The target was NADPH-dependent 7-cyano-7-deazaguanine reductase from Caldanaerobacter subterraneus subsp. tengcongensis, an enzyme of queuosine biosynthesis. The site consisted mainly of loops and a short stretch of strand, and the binder was an antibody Fv.

Target sequence: MTDKYKERRFDIYGYEKIDKEVLESIEYEYPEKNTIVEYITDEFSSVCPWTGLPDNAKLTIRYIPHKKLVELKSLKYYLTSYRNVGILQEHAINRILDDLVEFLQPKFMEIIGEFQERGGIATRIIARYEKEEY

Starting Fv: VH: QVQLQQSGPRLVRPSQTLSLTCAISGDSVSSSEYFWSWIRQSPSRGLEWLGRTILYGSWYNKYAVSVESRITVNPDTSRNQFTLQLNSVTPEDTALYYCARSPVDGEDFDVFDYWGQGTLVTVSS VL: QSALTQPASVSGSPGQSITISCTGTSSNIGDSGLVHWYQQHPDKAPKVLLYEVSNRPSGVSSRFSGSKSGNTASLTISGLQAEDQADYHCQSPAYGAIYVFGGGTKLTVL

The two are predicted to dock like this:
């Protein structure tokens, strides 16, 4: 009989595991246009620092690019680097916004995190950046 | 009603493994609503949380830093129980050991609402 | 020693009010804002007395009340009775998904 219940040791990592250095960009050929780009994933996960349990979310990254588009494989690695990181849901969403805004310098960006229900409460977090000139 | 019933040896020799069992009635060890913990009490240190397990999609265990190299908490869904194993014990591990339940979320999360009866374990040559 | 600091002992006479303090740090009581209290009579397991600072479970007398200011929580017992003689423990979640207890306070009813 296989031991399907064998122990899984579960460490909570600090913010150093979040790897914004993997982000890559592609030159955007239409900086004068106001096209909205939206990336959606159901696979975002971090860890609640108080329970040690995963906080799973659907993320929507919505932005109006200026000179740069984010390269999608690098974005996936960046988002995956949050796995097992102990971070509050609100802090994770704001950090994603800040890192992507710093890296891409978009005209507008909005991060929407829709976290799974706990205790009868589902959390939706919306963080927004808008460049003052636009 | 939820009850936690402990069993296991009360005397363990130094360097051996301390092993205790907590049997659950009125609830399920595989419930995603509760953590299942081991806590010990000694005259010199008071209450000390040791570790916990929960089934939350997968099994997740967390251990106190002071014992994390020596401790294992194992669920057993077929017997509706969970065990403590503490390796390489010393006389400083002599304590009254409890199992306890705590909710995962809600206003009372992290409160230990049901406790076992306690097992005094002596580590002595 | 203990991550939460409690006085080792407190005493009072029947009918008096007493307060037991529990002082933590910014990484537990200060950050979470949560503290729980347990009453433990001799040879018995601890029993939840208050949770989340001031909430009483069903069956706990209104003579027990709790408060918090900064990193310090307080348990107040009014109208002290002989059966209140017990050990009292505070507990708080701490950053990193761990739990910390106070060293415990022995209450003697004179």
């Amino acid at each position: 009989m296989t031991d399907k219940y064998k122990e899984r040791r579960f460490d909570i990592y600090g913010y150093e595991k979040i790897d914004k250095e993997v982000l890559e960009s592609i030159e955007y050929e239409y900086p004068e246009k106001n096209t909205i780009v939206e990336y959606i994933t159901d696979e975002f996960s971090s860890v609640c620092p108080w329970t040690g349990l995963p906080d799973n979310a659907k993320l929507t990254i919505r932005y109006i690019p200026h000179k740069k588009l984010v390269e999608l494989k690098s974005l996936k690695y960046y988002l995956t680097s949050y796995r097992n990181v102990g971070i509050l849901q609100e802090h994770a969403i704001n950090r994603i916004l800040d890192d992507l805004v710093e890296f891409l310098q978009p005209k507008f960006m909005e991060i929407i995190g829709e976290f799974q229900e706990r205790g009868g409460i589902a959390t939706r977090i919306i963080a927004r950046y808008e460049k003052e000139e636009y | 009603q939820v009850q936690l019933q402990q069993s296991g040896p009360r005397l363990v020799r130094p360097s051996q493994t301390l092993s205790l069992t907590c049997a659950i009635s009125g609830d399920s060890v595989s419930s995603s609503e509760y953590f299942w913990s081991w806590i010990r009490q000694s005259p010199s240190r008071g209450l000390e949380w040791l570790g916990r397990t929960i089934l939350y999609g997968s099994w997740y265990n967390k251990y106190a830093v002071s014992v994390e190299s020596r401790i294992t908490v194992n669920p057993d869904t077929s017997r509706n129980q969970f065990t403590l194993q503490l390796n390489s014990v010393t006389p400083e591990d002599t304590a009254l050991y409890y199992c306890a339940r705590s909710p995962v979320d809600g206003e009372d999360f992290d409160v230990f609402d049901y406790w076992g009866q306690g097992t005094l374990v002596t580590v002595s040559s | 020693q203990s991550a939460l600091t409690q006085p080792a002992s407190v005493s009072g006479s029947p009918g008096q009010s007493i307060t037991i303090s529990c002082t933590g740090t910014s990484s537990n009581i200060g950050d979470s804002g949560l503290v729980h209290w347990y009453q433990q009579h001799p040879d018995k397991a601890p029993k939840v007395l208050l949770y989340e600072v001031s909430n009483r479970p069903s069956g706990v007398s209104s003579r027990f009340s709790g408060s918090k200011s900064g990193n310090t929580a307080s348990l107040t017992i009014s109208g002290l009775q002989a059966e209140d003689q017990a050990d009292y423990h505070c507990q708080s979640p701490a950053y990193g998904a761990i739990y910390v207890f106070g060293g415990g306070t022995k209450l003697t009813v004179l």

Numbering is sequential along each chain. HC and LC mark the antibody's heavy and light chains, and unprefixed residues belong to the target. Every structure and binding outcome here was predicted by computation, not measured.

In the starting model, LC CDR1 and CDR3 gathered around Pro49 and Trp50, while HC Phe35, HC Val104 and HC CDR2 covered Leu53. HC CDR3 also reached Arg118 and Gly119.

The first design combined HC Asp105Glu and HC Asp110Leu in CDR3. HC Asp105 had rested against Arg118 and hydrogen-bonded to the Gly119 backbone, while HC Asp110 only grazed Trp50. Predicted affinity rose, and this became the working design. The glutamate formed a salt bridge with Arg118, and the leucine settled against Trp50. Longer reach and better nonpolar cover could each have contributed.

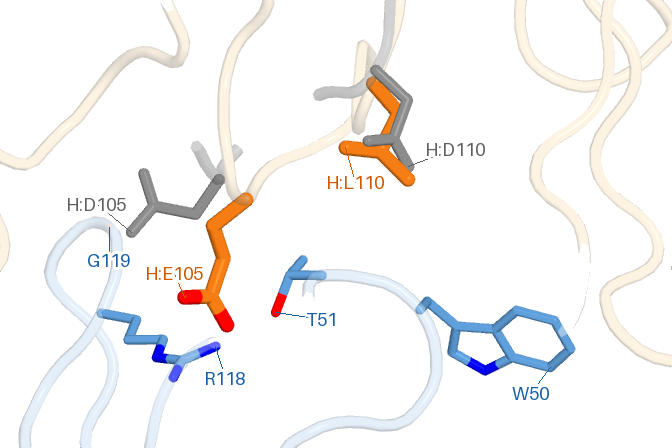
HC Asp105Glu and HC Asp110Leu near Trp50, Thr51, Arg118 and Gly119, with old side chains gray, new ones orange and target residues blue. Throughout, dashed lines are the polar contacts of just the one model drawn; the description keeps to bonds found in a majority of the models.

HC Tyr60Met came with LC Ala97Trp. The tyrosine had lain on Leu53 and Pro54, and the alanine had touched Thr51 and shared a backbone hydrogen bond with Pro49. The pair underperformed in silico. Methionine kept only Pro54, while tryptophan spread toward Asp11 and Ile12. The pose shifted and LC Gly96 lost its bond to Pro49, perhaps because the indole needed too much room.

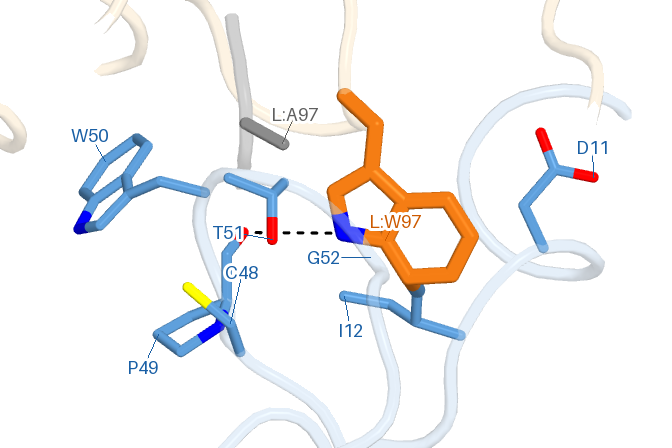
LC Ala97Trp beside Asp11, Ile12 and the segment from Cys48 to Gly52.

LC Tyr95Val removed a CDR3 ring that had contacted Pro49 and Trp50 and hydrogen-bonded to the Gly86 backbone. Predicted affinity held about level, so the tyrosine stayed. Valine made no lasting contact, but new hydrogen bonds elsewhere, including one from LC Asp31 to Trp50, may have compensated.

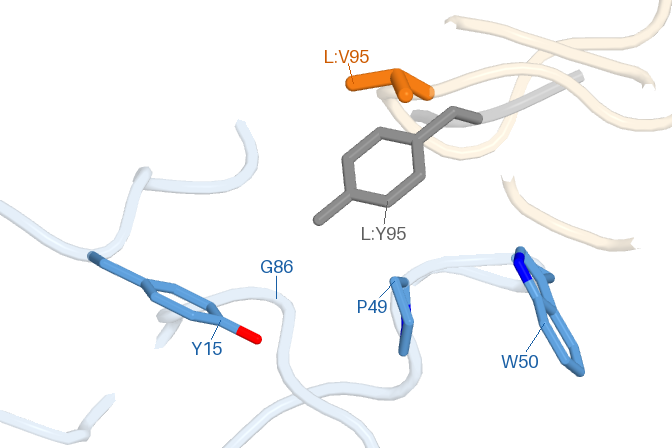
LC Tyr95Val with Tyr15, Pro49, Trp50 and Gly86.

In CDR1, LC Ser32Thr altered a residue lying against Trp50. The modelled interface improved, and the replacement was kept. Threonine retained that contact, and neighbouring LC Asp31 gained a hydrogen bond to Trp50. The branched side chain may have steadied the loop against the indole.

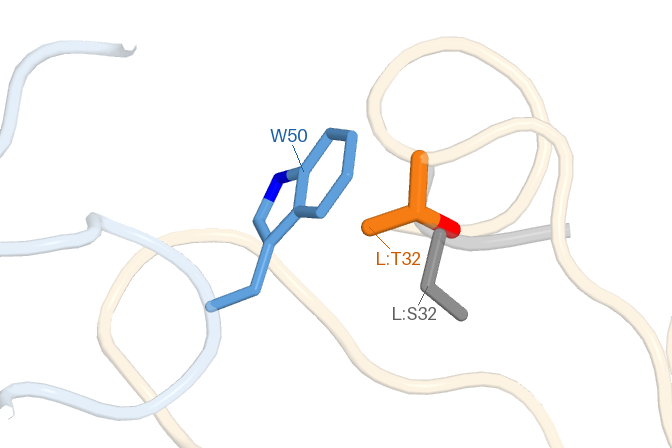
LC Ser32Thr next to Trp50.

HC Leu110Asp restored the starting residue where leucine had been covering Trp50. Predicted affinity fell sharply. The aspartate found no stable partner, the pose moved, and HC Val104 came off Leu53. This isolated the leucine's value, which probably lay in offering the indole a nonpolar neighbour instead of a charge that is costly to bury.

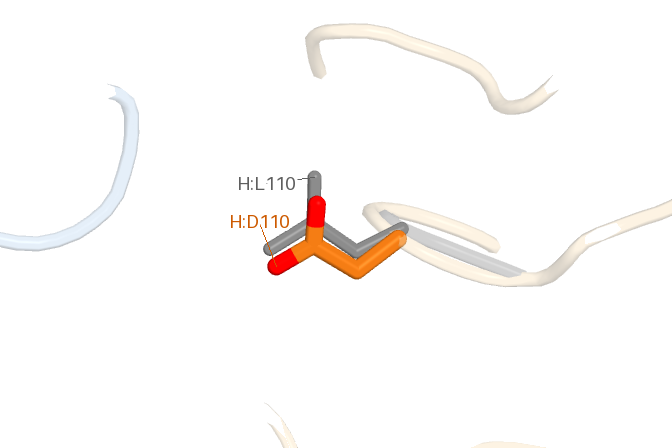
HC Leu110Asp, with the previous binder superimposed on the new pose.

The next design paired LC Asp31Tyr with LC Pro93Ile. The aspartate had hydrogen-bonded to Trp50, while the proline had no persistent contact. The predicted effect was negative. Tyrosine met Pro49 and isoleucine met Trp50, but the aspartate's bond was gone, as was one between HC Tyr56 and Arg118. The added packing apparently did not repay the polar losses.

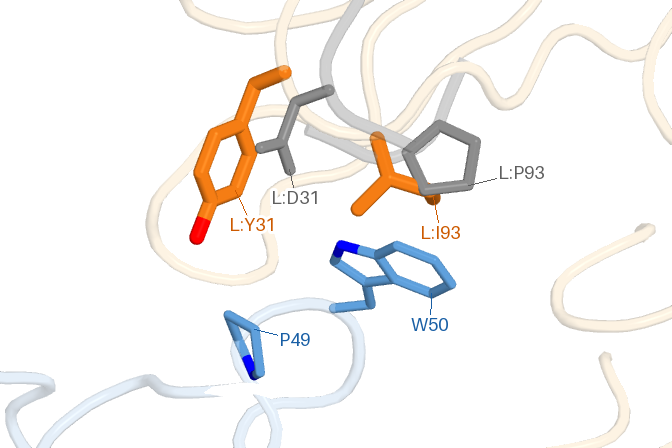
LC Asp31Tyr and LC Pro93Ile around Pro49 and Trp50.

HC Glu33Lys in CDR1 and LC Asn55Lys in CDR2 changed residues with no regular hold on the target. This design outperformed the working design in silico and took its place. Neither lysine engaged the target, so the contacts did not explain the gain. Longer-range electrostatics was one possibility.

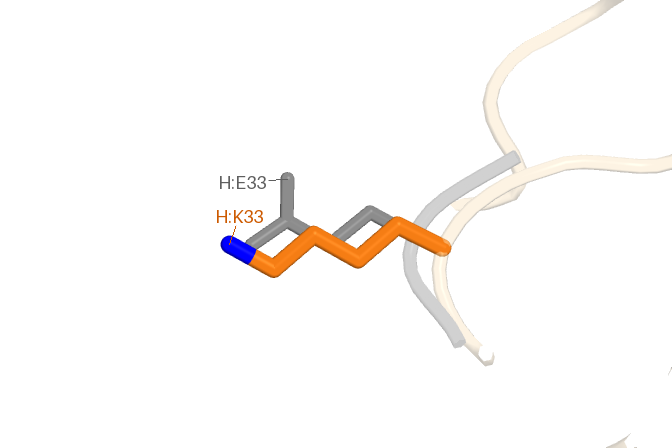
HC Glu33Lys, with no target residue close enough to draw.

LC Ile98Tyr changed a CDR3 residue that had no consistent target contact. The predicted effect was neutral, and isoleucine was retained. The tyrosine also stayed clear, suggesting that this side chain mattered little to recognition.

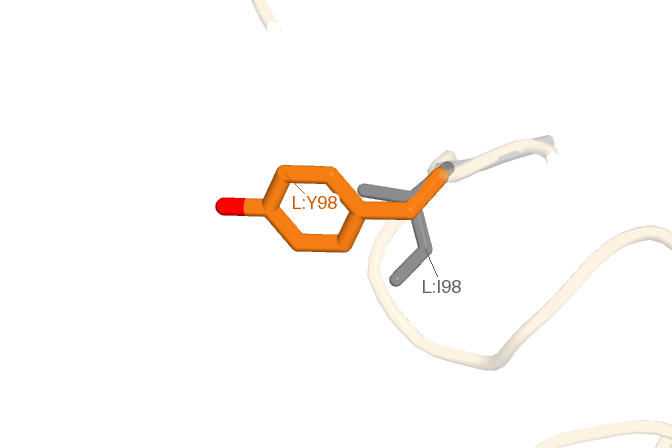
LC Ile98Tyr, with no target residue in drawing range.

HC Asp108Gly removed a CDR3 carboxylate that had likewise lacked a target partner. Predicted affinity rose slightly, and the replacement was carried forward. Glycine added no contact, so any benefit was presumably indirect, through loop geometry or reduced negative charge.

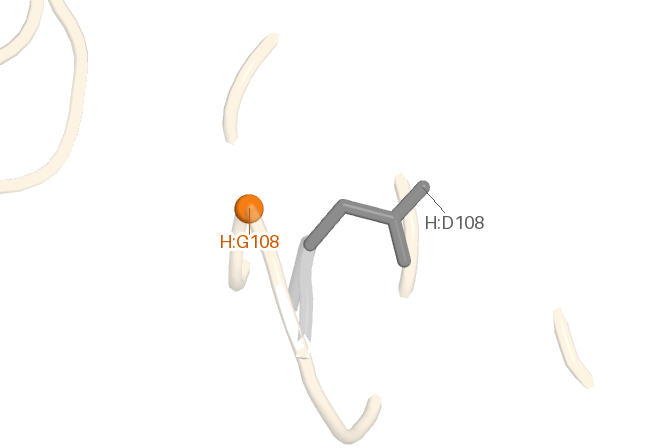
HC Asp108Gly, with no target residue near enough to show.

HC Glu105Thr was tested with LC Asp31Arg. By then the glutamate lay against Gly119 and bonded to its backbone, while the aspartate still bonded to Trp50. The modelled interface deteriorated. Threonine touched Arg118 and Gly119, and arginine lay on Trp50, but neither kept its predecessor's hydrogen bond. Either loss could have mattered.

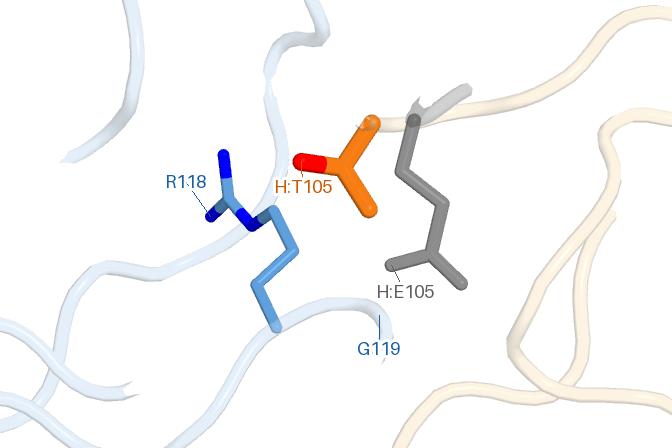
HC Glu105Thr beside Arg118 and Gly119.

HC Trp59Glu replaced a CDR2 aromatic that had no firm contact. Predicted affinity was essentially unchanged, and the working design stood. The glutamate sat against Glu7, where charge repulsion may have offset new contacts between neighbouring HC residues and Arg9.

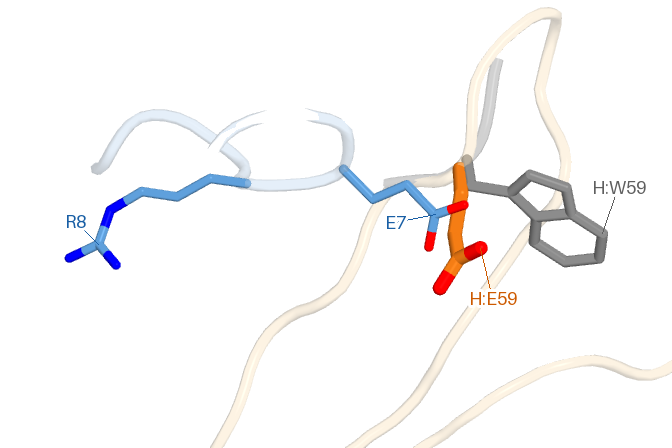
HC Trp59Glu near Glu7 and Arg8.

LC Tyr95Glu revisited the tyrosine that leaned on Pro49 and Gly86 and bonded to the latter's backbone. The design performed about equally in silico and was not adopted. Glutamate did not engage, and LC CDR3 lost its backbone bonds to Pro49. New HC contacts with Glu7 possibly made up the difference.

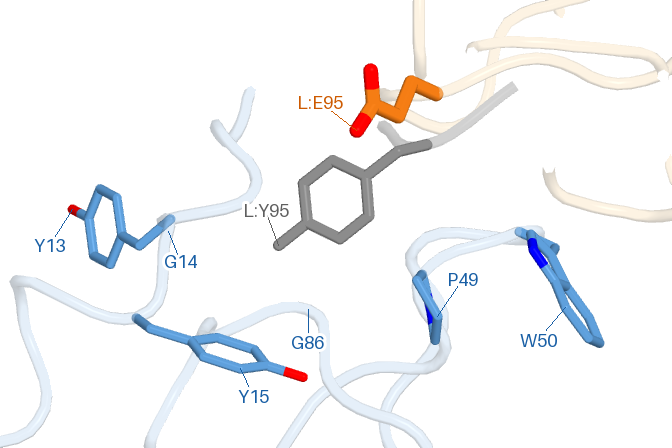
LC Tyr95Glu with Tyr13, Tyr15, Pro49, Trp50 and Gly86.

HC Ile54Tyr and HC Asn61Asp both fell in CDR2, where the isoleucine had touched Leu53 and the asparagine had no settled partner. Predicted affinity fell. Tyrosine still met Leu53 and aspartate formed a salt bridge with Arg8, but HC Tyr56 lost Leu53, Pro54 and Arg118. The larger ring may have displaced its neighbour, although the replacements were not tested separately.

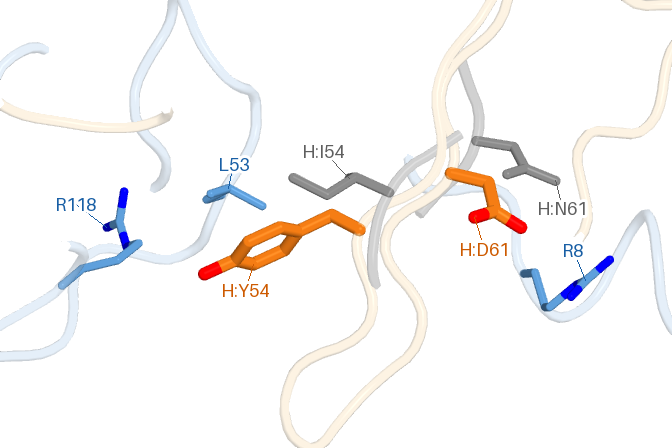
HC Ile54Tyr and HC Asn61Asp with Arg8, Leu53 and Arg118.

HC Tyr56Glu was combined with LC Ala97Gly. The tyrosine had covered Leu53 and Pro54 and hydrogen-bonded to Arg118, while the alanine had touched Thr51 and bonded to Pro49. The predicted effect was strongly negative. Glutamate only brushed Leu53 and Arg118, glycine kept the backbone bond but lost Thr51, and HC Phe109 and HC Leu110 left Trp50. Removing nonpolar surface from both chains probably loosened the centre of the interface.

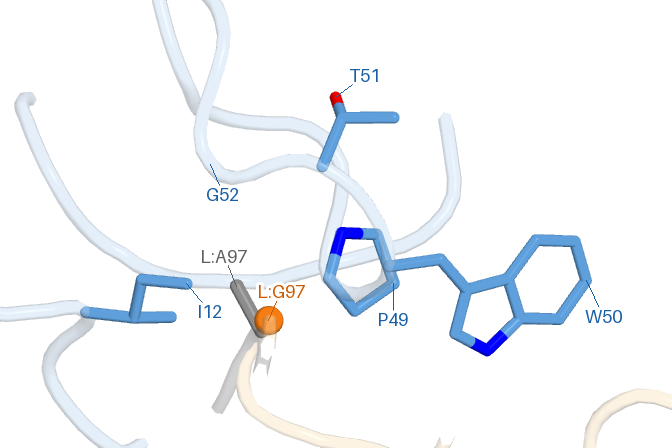
LC Ala97Gly beside Ile12 and the segment from Pro49 to Gly52.

HC Glu105Asp and LC Asp31Phe changed the residues that hydrogen-bonded to Gly119 and Trp50, respectively. This design underperformed by a wide margin in silico. The shorter acid kept its Gly119 contacts, while phenylalanine traded the hydrogen bond for packing against Pro49 and Trp50. HC Leu110 lost Trp50 and Thr51, which suggested a disturbance around the indole without establishing which replacement caused it.

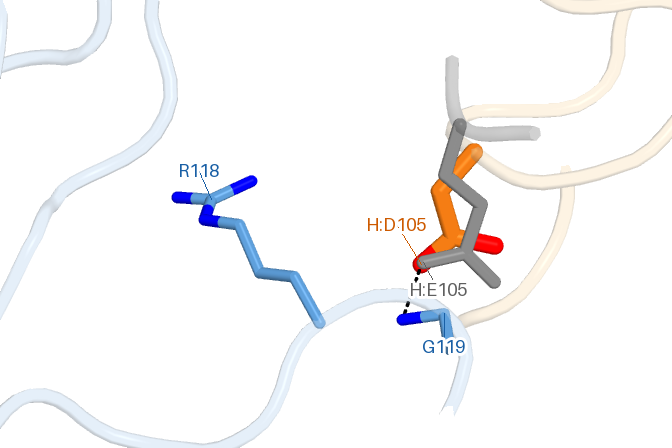
HC Glu105Asp next to Arg118 and Gly119.

LC Asp31Tyr returned alongside LC Tyr95Arg, replacing the aspartate bonded to Trp50 and the tyrosine spanning Pro49 and Gly86. The modelled interface deteriorated. The new tyrosine rested on Trp50, the arginine found no partner, and HC Leu110 again lost Trp50 and Thr51. Since LC position 95 had tolerated other residues, suspicion fell on LC position 31, though the arginine could not be excluded.

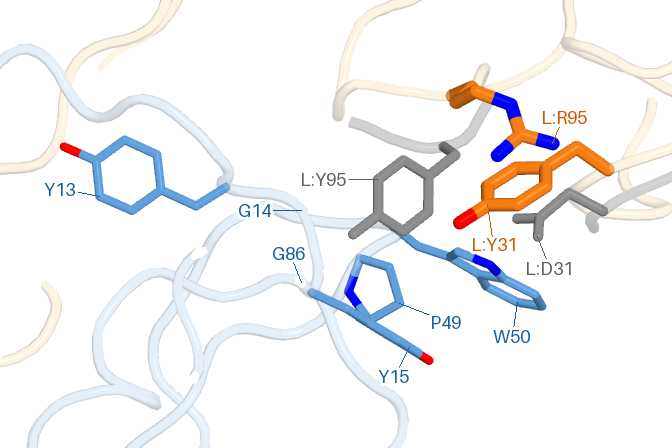
LC Tyr95Arg and LC Asp31Tyr with Tyr13, Tyr15, Pro49, Trp50 and Gly86.

The best design overall was therefore the one completed by HC Asp108Gly, which also carried HC Glu33Lys, HC Asp105Glu, HC Asp110Leu, LC Ser32Thr and LC Asn55Lys. It far outperformed the start in silico, although its interface was predicted with only moderate confidence.

Final Fv: VH: QVQLQQSGPRLVRPSQTLSLTCAISGDSVSSSKYFWSWIRQSPSRGLEWLGRTILYGSWYNKYAVSVESRITVNPDTSRNQFTLQLNSVTPEDTALYYCARSPVEGEGFLVFDYWGQGTLVTVSS VL: QSALTQPASVSGSPGQSITISCTGTSSNIGDTGLVHWYQQHPDKAPKVLLYEVSKRPSGVSSRFSGSKSGNTASLTISGLQAEDQADYHCQSPAYGAIYVFGGGTKLTVL

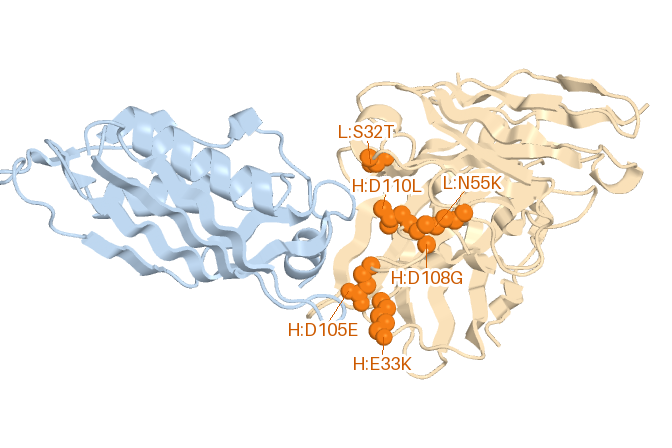
The whole final complex, with the target pale blue, the binder pale orange and side chains that differ from the start as orange spheres.

The predictions favored a binder that surrounded Trp50 and Thr51 with nonpolar HC Leu110 and HC Phe109, a small branched LC Thr32, and a hydrogen-bonding LC Asp31. Single replacements supported the leucine and threonine. The case for the aspartate was less direct: every design that put a bulky residue there underperformed, but each carried a second change.

Around that centre, the favored model covered Leu53 and Pro54 with aromatic HC Tyr56 and HC Tyr60, backed by aliphatic HC Ile54 on Leu53. It kept LC Gly96 and LC Ala97 small for backbone bonding to Pro49, and reached Gly119 with HC Glu105. LC position 95 was tolerant, and less negative charge outside the contact surface appeared helpful. The predictions argued most directly against aspartate at HC position 110 and, from paired replacements, against stripping the HC CDR2 tyrosines or adding bulk at HC position 54 or LC positions 31 and 97.